Biochemist: The target is an IrrE N-terminal-like domain-containing protein from Bacillota.

Target sequence: MKAKDIKKLAEDLRKNYNTRNPFELAEKYGIRVVVSKMLPIDRKAYTIRSDNYPTIIIINGRYEHKSQLVLCAHELGHALLHSDDINNFAVTSKNAFKNVEYEANLFAVSLLFNESDFNMKVLNMSNYLLKQVLDYNIAVEE

Starting nanobody, numbered sequentially along the chain: QVQLQESGGGLVQAGGSLRLSCAASGNKHVIRNSGWYRQAPGKEREFVAAIFKSTRTDYADSVKGRFTISRDNAKNTVYLQMNSLKPEDTAVYYCASFFTEYWGQGTQVTVSS

The predicted pose of the binder on its target:
Amino acid sequence: MKAKDIKKLAEDLRKNYNTRNPFELAEKYGIRVVVSKMLPIDRKAYTIRSDNYPTIIIINGRYEHKSQLVLCAHELGHALLHSDDINNFAVTSKNAFKNVEYEANLFAVSLLFNESDFNMKVLNMSNYLLKQVLDYNIAVEE
Amino acid sequence: QVQLQESGGGLVQAGGSLRLSCAASGNKHVIRNSGWYRQAPGKEREFVAAIFKSTRTDYADSVKGRFTISRDNAKNTVYLQMNSLKPEDTAVYYCASFFTEYWGQGTQVTVSS
Repeated sequence: MKAKDIKKLAEDLRKNYNTRNPFELAEKYGIRVVVSKMLPIDRKAYTIRSDNYPTIIIINGRYEHKSQLVLCAHELGHALLHSDDINNFAVTSKNAFKNVEYEANLFAVSLLFNESDFNMKVLNMSNYLLKQVLDYNIAVEE
Repeated sequence: QVQLQESGGGLVQAGGSLRLSCAASGNKHVIRNSGWYRQAPGKEREFVAAIFKSTRTDYADSVKGRFTISRDNAKNTVYLQMNSLKPEDTAVYYCASFFTEYWGQGTQVTVSS
């Protein structure tokens, strides 16, 4: 899927459902989101797919609510974009792994932020910059 | 009402092995997304291993290659096989359910040097 199409998907979701909240959007797609304080701090989130069950997103509840939105948006990107490639999370190719994370980061940034929040176009952002935007908004709840 | 019951703890020499069991009663779905934690005296509770509905597993770095988590859905039981045990593995081990936040009562594992 091309980067332009991923950005458009995120923007269309906001418009069509009148929300940018990834928890609400996951619900629209039948994706169960569970927030759990049981996870260790170095395990931020998971996307769990099963042949016979709906996709599950698990978000670490030890992070602040704002951070949970960022984590959920990133995992929602995986769930929507990589459904045909769920086994590719185990792909050992460095390039294939980078493309999957780039796509999820691009989706999350396009969903959560307005392009006018930046002094550049989102499609011109590297994966490093996309990740930095998201990571700046991730903090452990004190 | 749901209960998680750990068993299989005990005293073992370094380099030895133990297998912990966690049996769930009441609701068999509880063990589908579950894991093991441990707590040594004076320390925070520490993640050890997780098994998810998809059979995906995750491990703390300190136990990778030594510990194996598994599940038997028919017996409504999750297991932790602990090999090459070290004194630093000494702790109370708790079974936990991620979705329901139920905890077991814990089972003591003591590894002597």

Structural biologist: Every structure and binding outcome here comes from a prediction, with nothing measured.

Biochemist: True or false: F99L in CDR3 makes the nanobody a weaker binder.

Structural biologist: False; predicted binding barely shifts. The starting design has no reliable pose, and although leucine settles against the target's V34, that brings no clear gain. We keep F99.

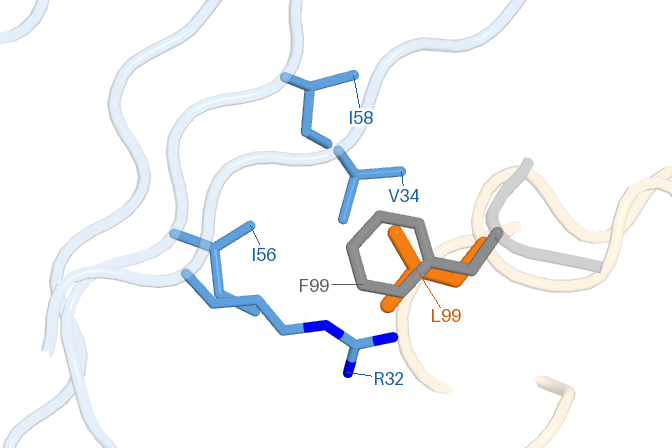
The F99L replacement near target R32, V34, I56 and I58, with the old side chain gray, the new one orange and target residues blue. Only one of the repeated predictions is pictured each time, with dashes for its possible hydrogen bonds; the text counts only contacts that most of the models share.

Biochemist: So if I introduce F52L and D58R in CDR2, does binding go down?

Structural biologist: Yes, it is predicted to drop. The pair removes an aromatic ring and reverses a charge, but neither design docks convincingly, so contacts cannot explain the loss.

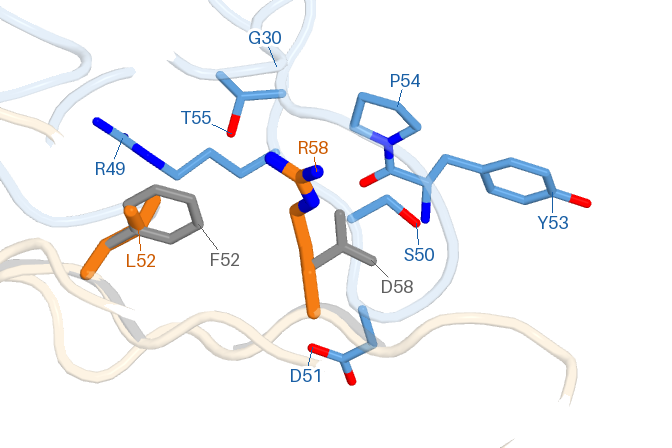
F52L and D58R near target R49, S50, D51 and Y53, with the old binder laid onto the new pose.

Biochemist: Can you tell me whether R32I in CDR1, with F98Y in CDR3, damages the interface?

Structural biologist: Yes, modelled binding suffers. The nanobody loses a positive charge and gains a hydroxyl, yet its placement stays uncertain, and I cannot blame either replacement individually.

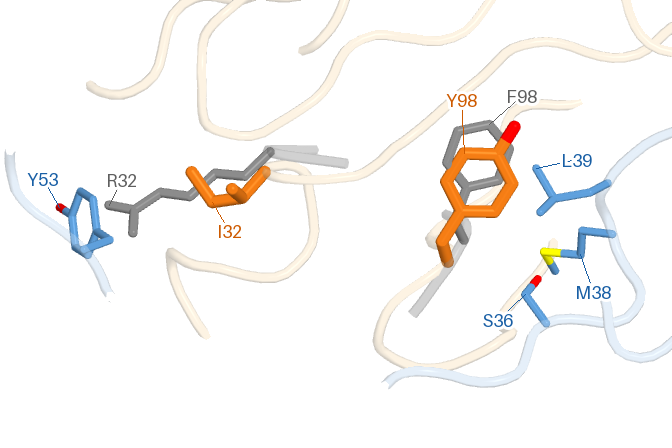
R32I and F98Y, with target S36, M38, L39 and Y53.

Biochemist: What do F52M and S54W in CDR2 do to affinity?

Structural biologist: They reduce predicted affinity. A flexible chain replaces one ring while a bulky ring replaces serine, and there is still no dependable pose to interpret. The starting sequence remains the working design.

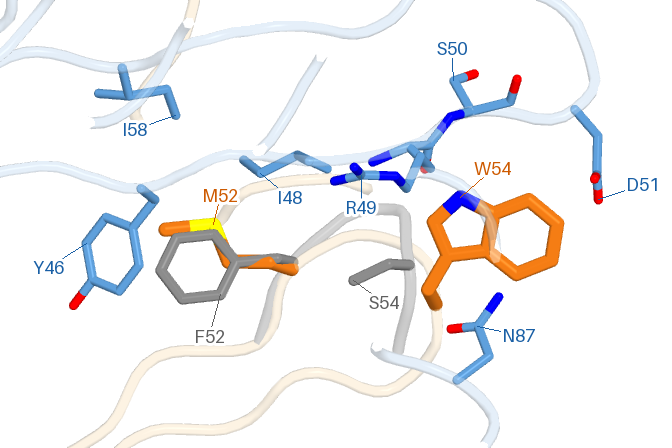
F52M and S54W near target Y46, I48, S50 and I58, with the old binder laid onto the new pose.

Biochemist: Do R32Y and S54G confer improved recognition of the target?

Structural biologist: Yes, predicted recognition improves, and a credible pose emerges. The nanobody's Y32 makes no lasting contact and G54 only grazes target S50, so direct contacts explain little. Shedding a charge or freeing the CDR2 backbone might help the loops settle. This variant becomes the working design.

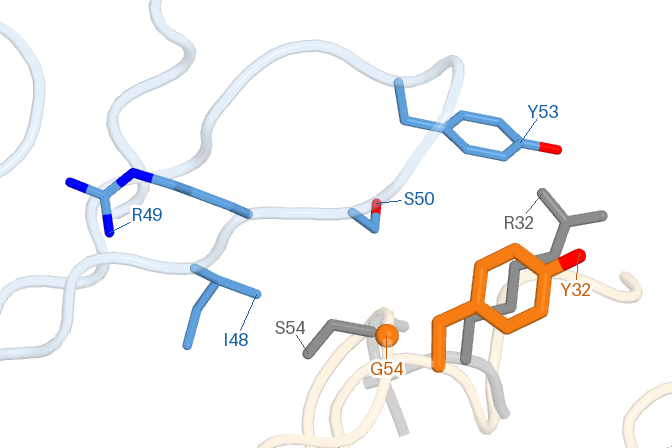
R32Y and S54G, with target I48, R49, S50 and Y53.

Biochemist: True or false: F52D with F98Q weakens binding.

Structural biologist: True, predicted binding becomes far weaker. In the working design, F52 rests against target Y46, I48 and I58, while F98 lies on target M38 and L39 and forms a backbone hydrogen bond to S36. The variant loses its defined pose. Polar groups probably suit these greasy surfaces poorly, though the two effects cannot be separated.

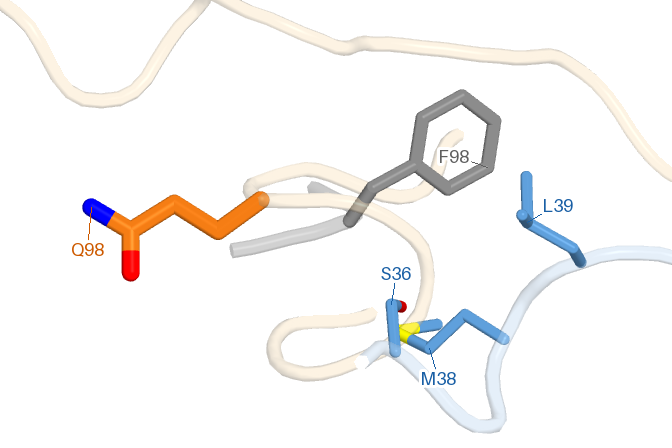
F98Q beside target S36, M38 and L39, with the variant laid onto the earlier design's pose.

Biochemist: If I introduce N33L in CDR1, does binding go down?

Structural biologist: Yes, it drops in the prediction. N33 merely brushes target I58, yet with leucine the pose becomes unreliable. That faint contact hardly accounts for it; perhaps asparagine supports the loop's shape. N33 stays.

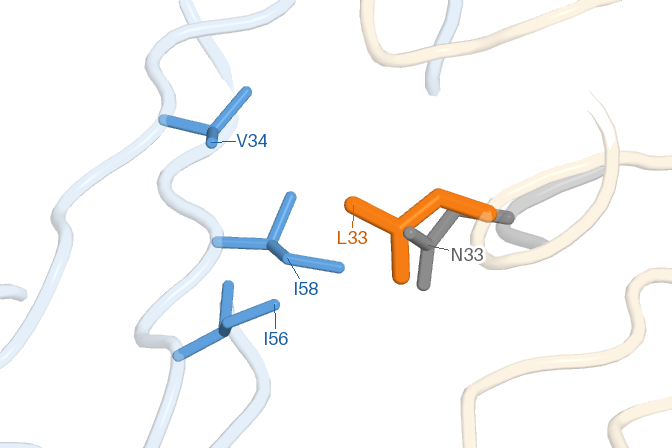
N33L near target V34, I56 and I58.

Biochemist: Would K53V in CDR2 damage the interface?

Structural biologist: No, it is expected to benefit binding. Lysine and valine both lean on the target's Y53, so the partner is unchanged. Valine may offer the ring a compact nonpolar surface without the cost of confining a long, charged chain. V53 joins the working design.

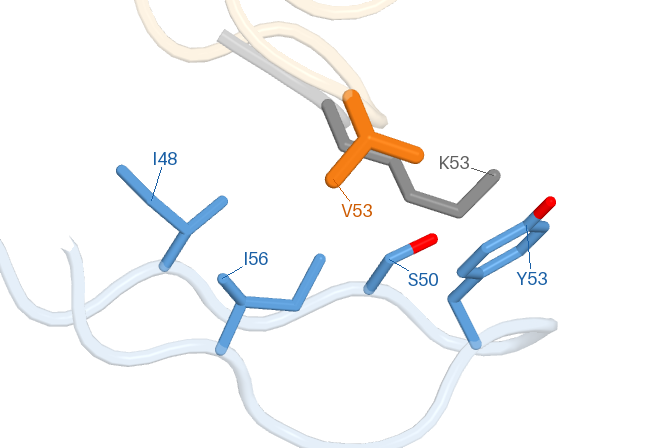
K53V, with target I48, S50, Y53 and I56.

Biochemist: What does F98L in CDR3 do to affinity?

Structural biologist: It raises computed affinity. Leucine keeps the backbone hydrogen bond to target S36 and the contact with M38, but gives up L39. Meanwhile the nanobody's framework Y37 comes to rest on M38. I infer that a smaller hydrophobic side chain lets the framework nestle closer. L98 is carried forward.

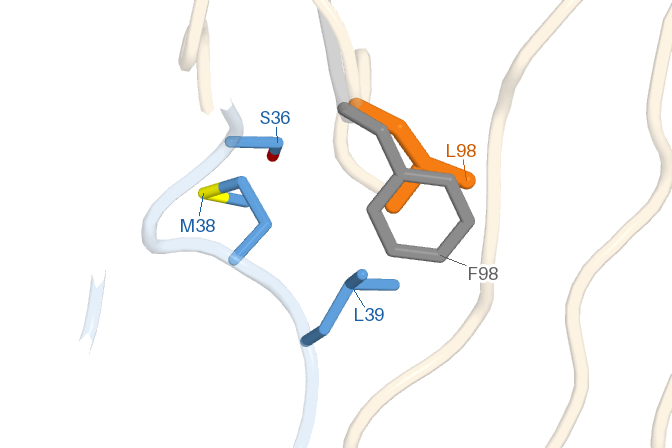
F98L beside target S36, M38 and L39.

Biochemist: Does S34A in CDR1 improve recognition?

Structural biologist: No; predicted recognition is essentially unaffected. Neither serine nor alanine engages the target steadily. The hydrogen bond from the nanobody's E101 to the backbone of target K37 disappears, apparently at little cost. We keep S34.

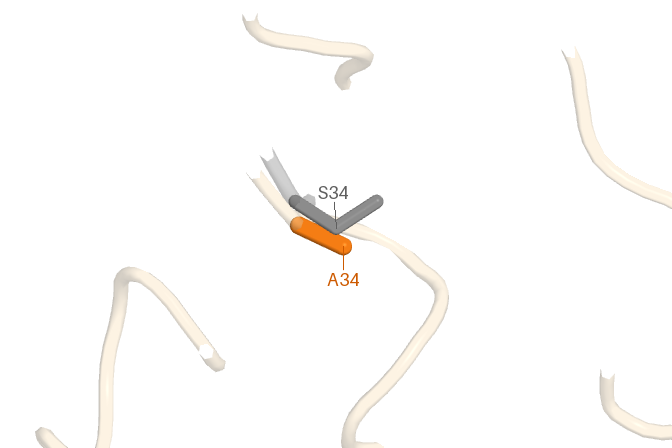
S34A, with no target residue close enough to be drawn.

Biochemist: True or false: R56I in CDR2, with E101D in CDR3, makes a weaker binder.

Structural biologist: True, it is modelled as weaker. R56 hydrogen-bonds to the backbone of target T47 and lies against I48. Isoleucine keeps I48 and reaches target S50, D85 and I86, but cannot make that bond. The shorter D101 still touches target M38 but loses the bond to K37. Since that bond also vanishes harmlessly with S34A, I suspect R56I more, though it is not tested alone.

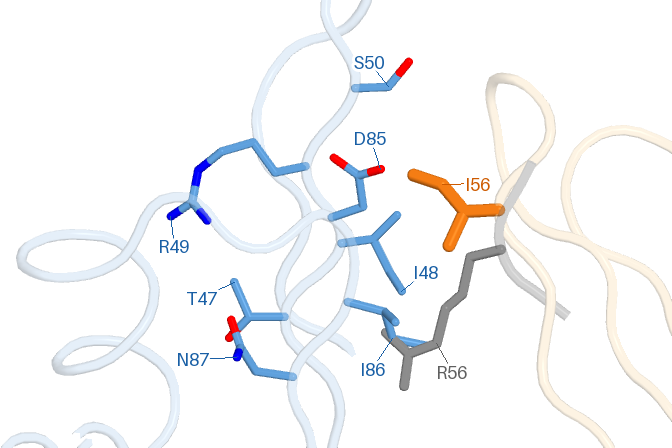
R56I among target T47, I48, S50, D85 and I86.

Biochemist: So if I introduce Y32D and G54S, does binding go down?

Structural biologist: No, predicted binding holds steady. The nanobody's position 32 still has no stable partner, serine sits more fully against target S50, and E101 again loses its bond to target K37. Neither tyrosine nor glycine seems essential now, so their earlier gain may owe something to removing the nanobody's arginine. The working design is unchanged.

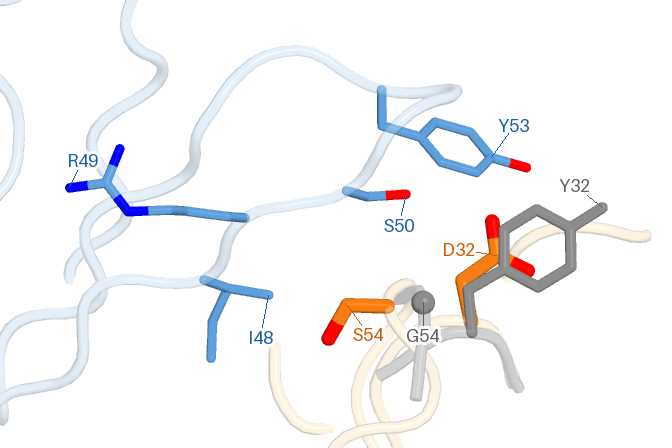
Y32D and G54S, with target I48, R49, S50 and Y53.

Biochemist: Can you tell me whether Y59M in CDR2, with L98D, damages the interface?

Structural biologist: Yes, predicted binding suffers badly. M59 preserves the backbone hydrogen bond to target R43. D98, however, abandons target S36 and M38 for a salt bridge with the target's R32, and the pose shifts. The nanobody's Y37 and E101 lose their hydrogen bonds to the target backbone, D58 slips off target Y46, and D61 approaches the like-charged target D42. New contacts from the nanobody's R45 to M38 and V53 to S50 do not compensate. The charge at 98 is the likelier cause, though Y59M may contribute.

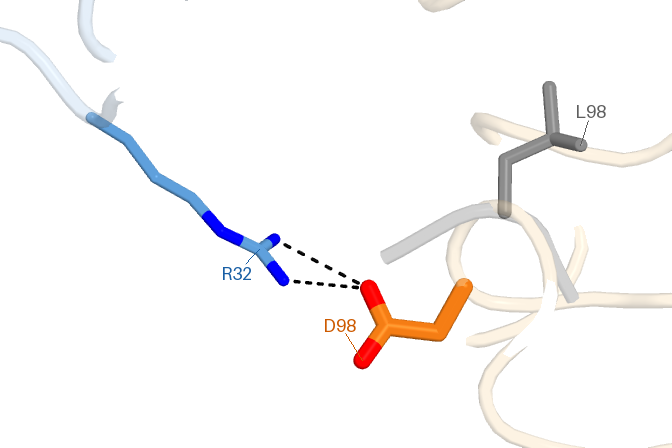
L98D and target R32, with the old binder laid onto the new pose.

Biochemist: What do L98H and F99W do to affinity?

Structural biologist: They sharply reduce predicted affinity. Beforehand, L98 holds target S36 and M38, and F99 nestles among the target's R32, V34, I56 and I58. Afterwards no trustworthy pose remains. A more polar ring at 98 and a larger one at 99 could each disturb the fit.

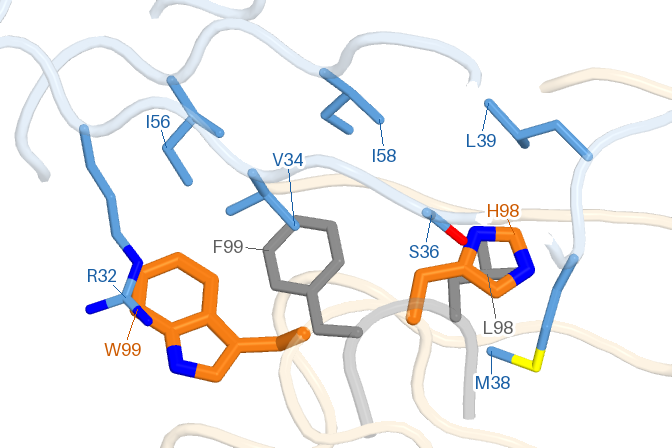
L98H and F99W, with target R32, V34, S36, M38, I56 and I58.

Biochemist: Does F99W alone confer improved recognition?

Structural biologist: No, predicted recognition worsens greatly. Tryptophan still meets target R32, V34 and I56 but loses I58, suggesting that it is too large to seat as phenylalanine does. This replacement could account for much of the previous variant's loss. F99 stays.

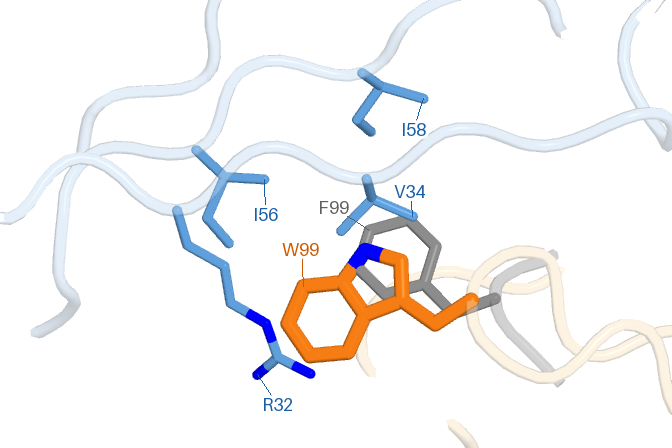
F99W against target R32, V34, I56 and I58.

Biochemist: Which design comes out best overall?

Structural biologist: The one carrying R32Y, K53V, S54G and F98L. Its predicted binding is far better than the starting design's, although confidence in the interface is only moderate.

Final sequence: QVQLQESGGGLVQAGGSLRLSCAASGNKHVIYNSGWYRQAPGKEREFVAAIFVGTRTDYADSVKGRFTISRDNAKNTVYLQMNSLKPEDTAVYYCASLFTEYWGQGTQVTVSS

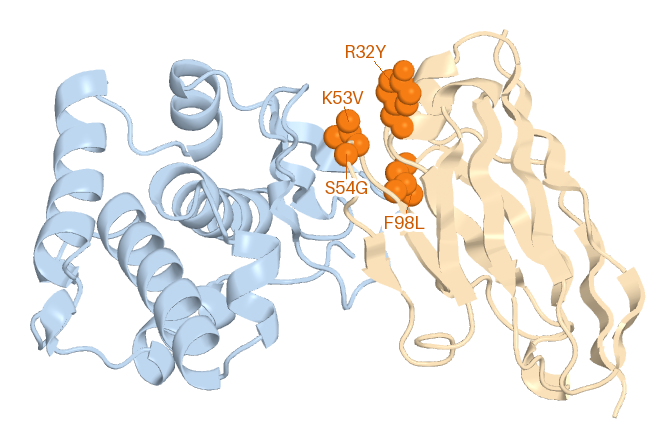
The whole final complex, with the target pale blue, the binder pale orange and side chains that differ from the start as orange spheres.

Biochemist: What does this target want from a binder?

Structural biologist: The predictions favor well-fitted hydrophobic side chains on its strands: F52 against target Y46, I48 and I58, and F99 against target R32, V34, I56 and I58. They prefer leucine at 98, bonded through its backbone to target S36 and sharing M38 with the nanobody's Y37, E101 and W103. Compact valine at 53 suits target Y53, and framework F47 covers target P40.

Polar contacts complete the modelled interface. The nanobody's R56 bonds to the backbone of target T47, and Y37 to that of M38. Its D58 forms a salt bridge with target R43 and a hydrogen bond with Y46, while the backbone of Y59 also holds R43.

The nanobody's positions 32, 34 and 54 appear to tolerate some change. The predictions argue against tryptophan at 99 and leucine at 33. Less firmly, because those replacements come in pairs, they discourage polar or charged residues at 52 and 98, and giving up R56 or D58.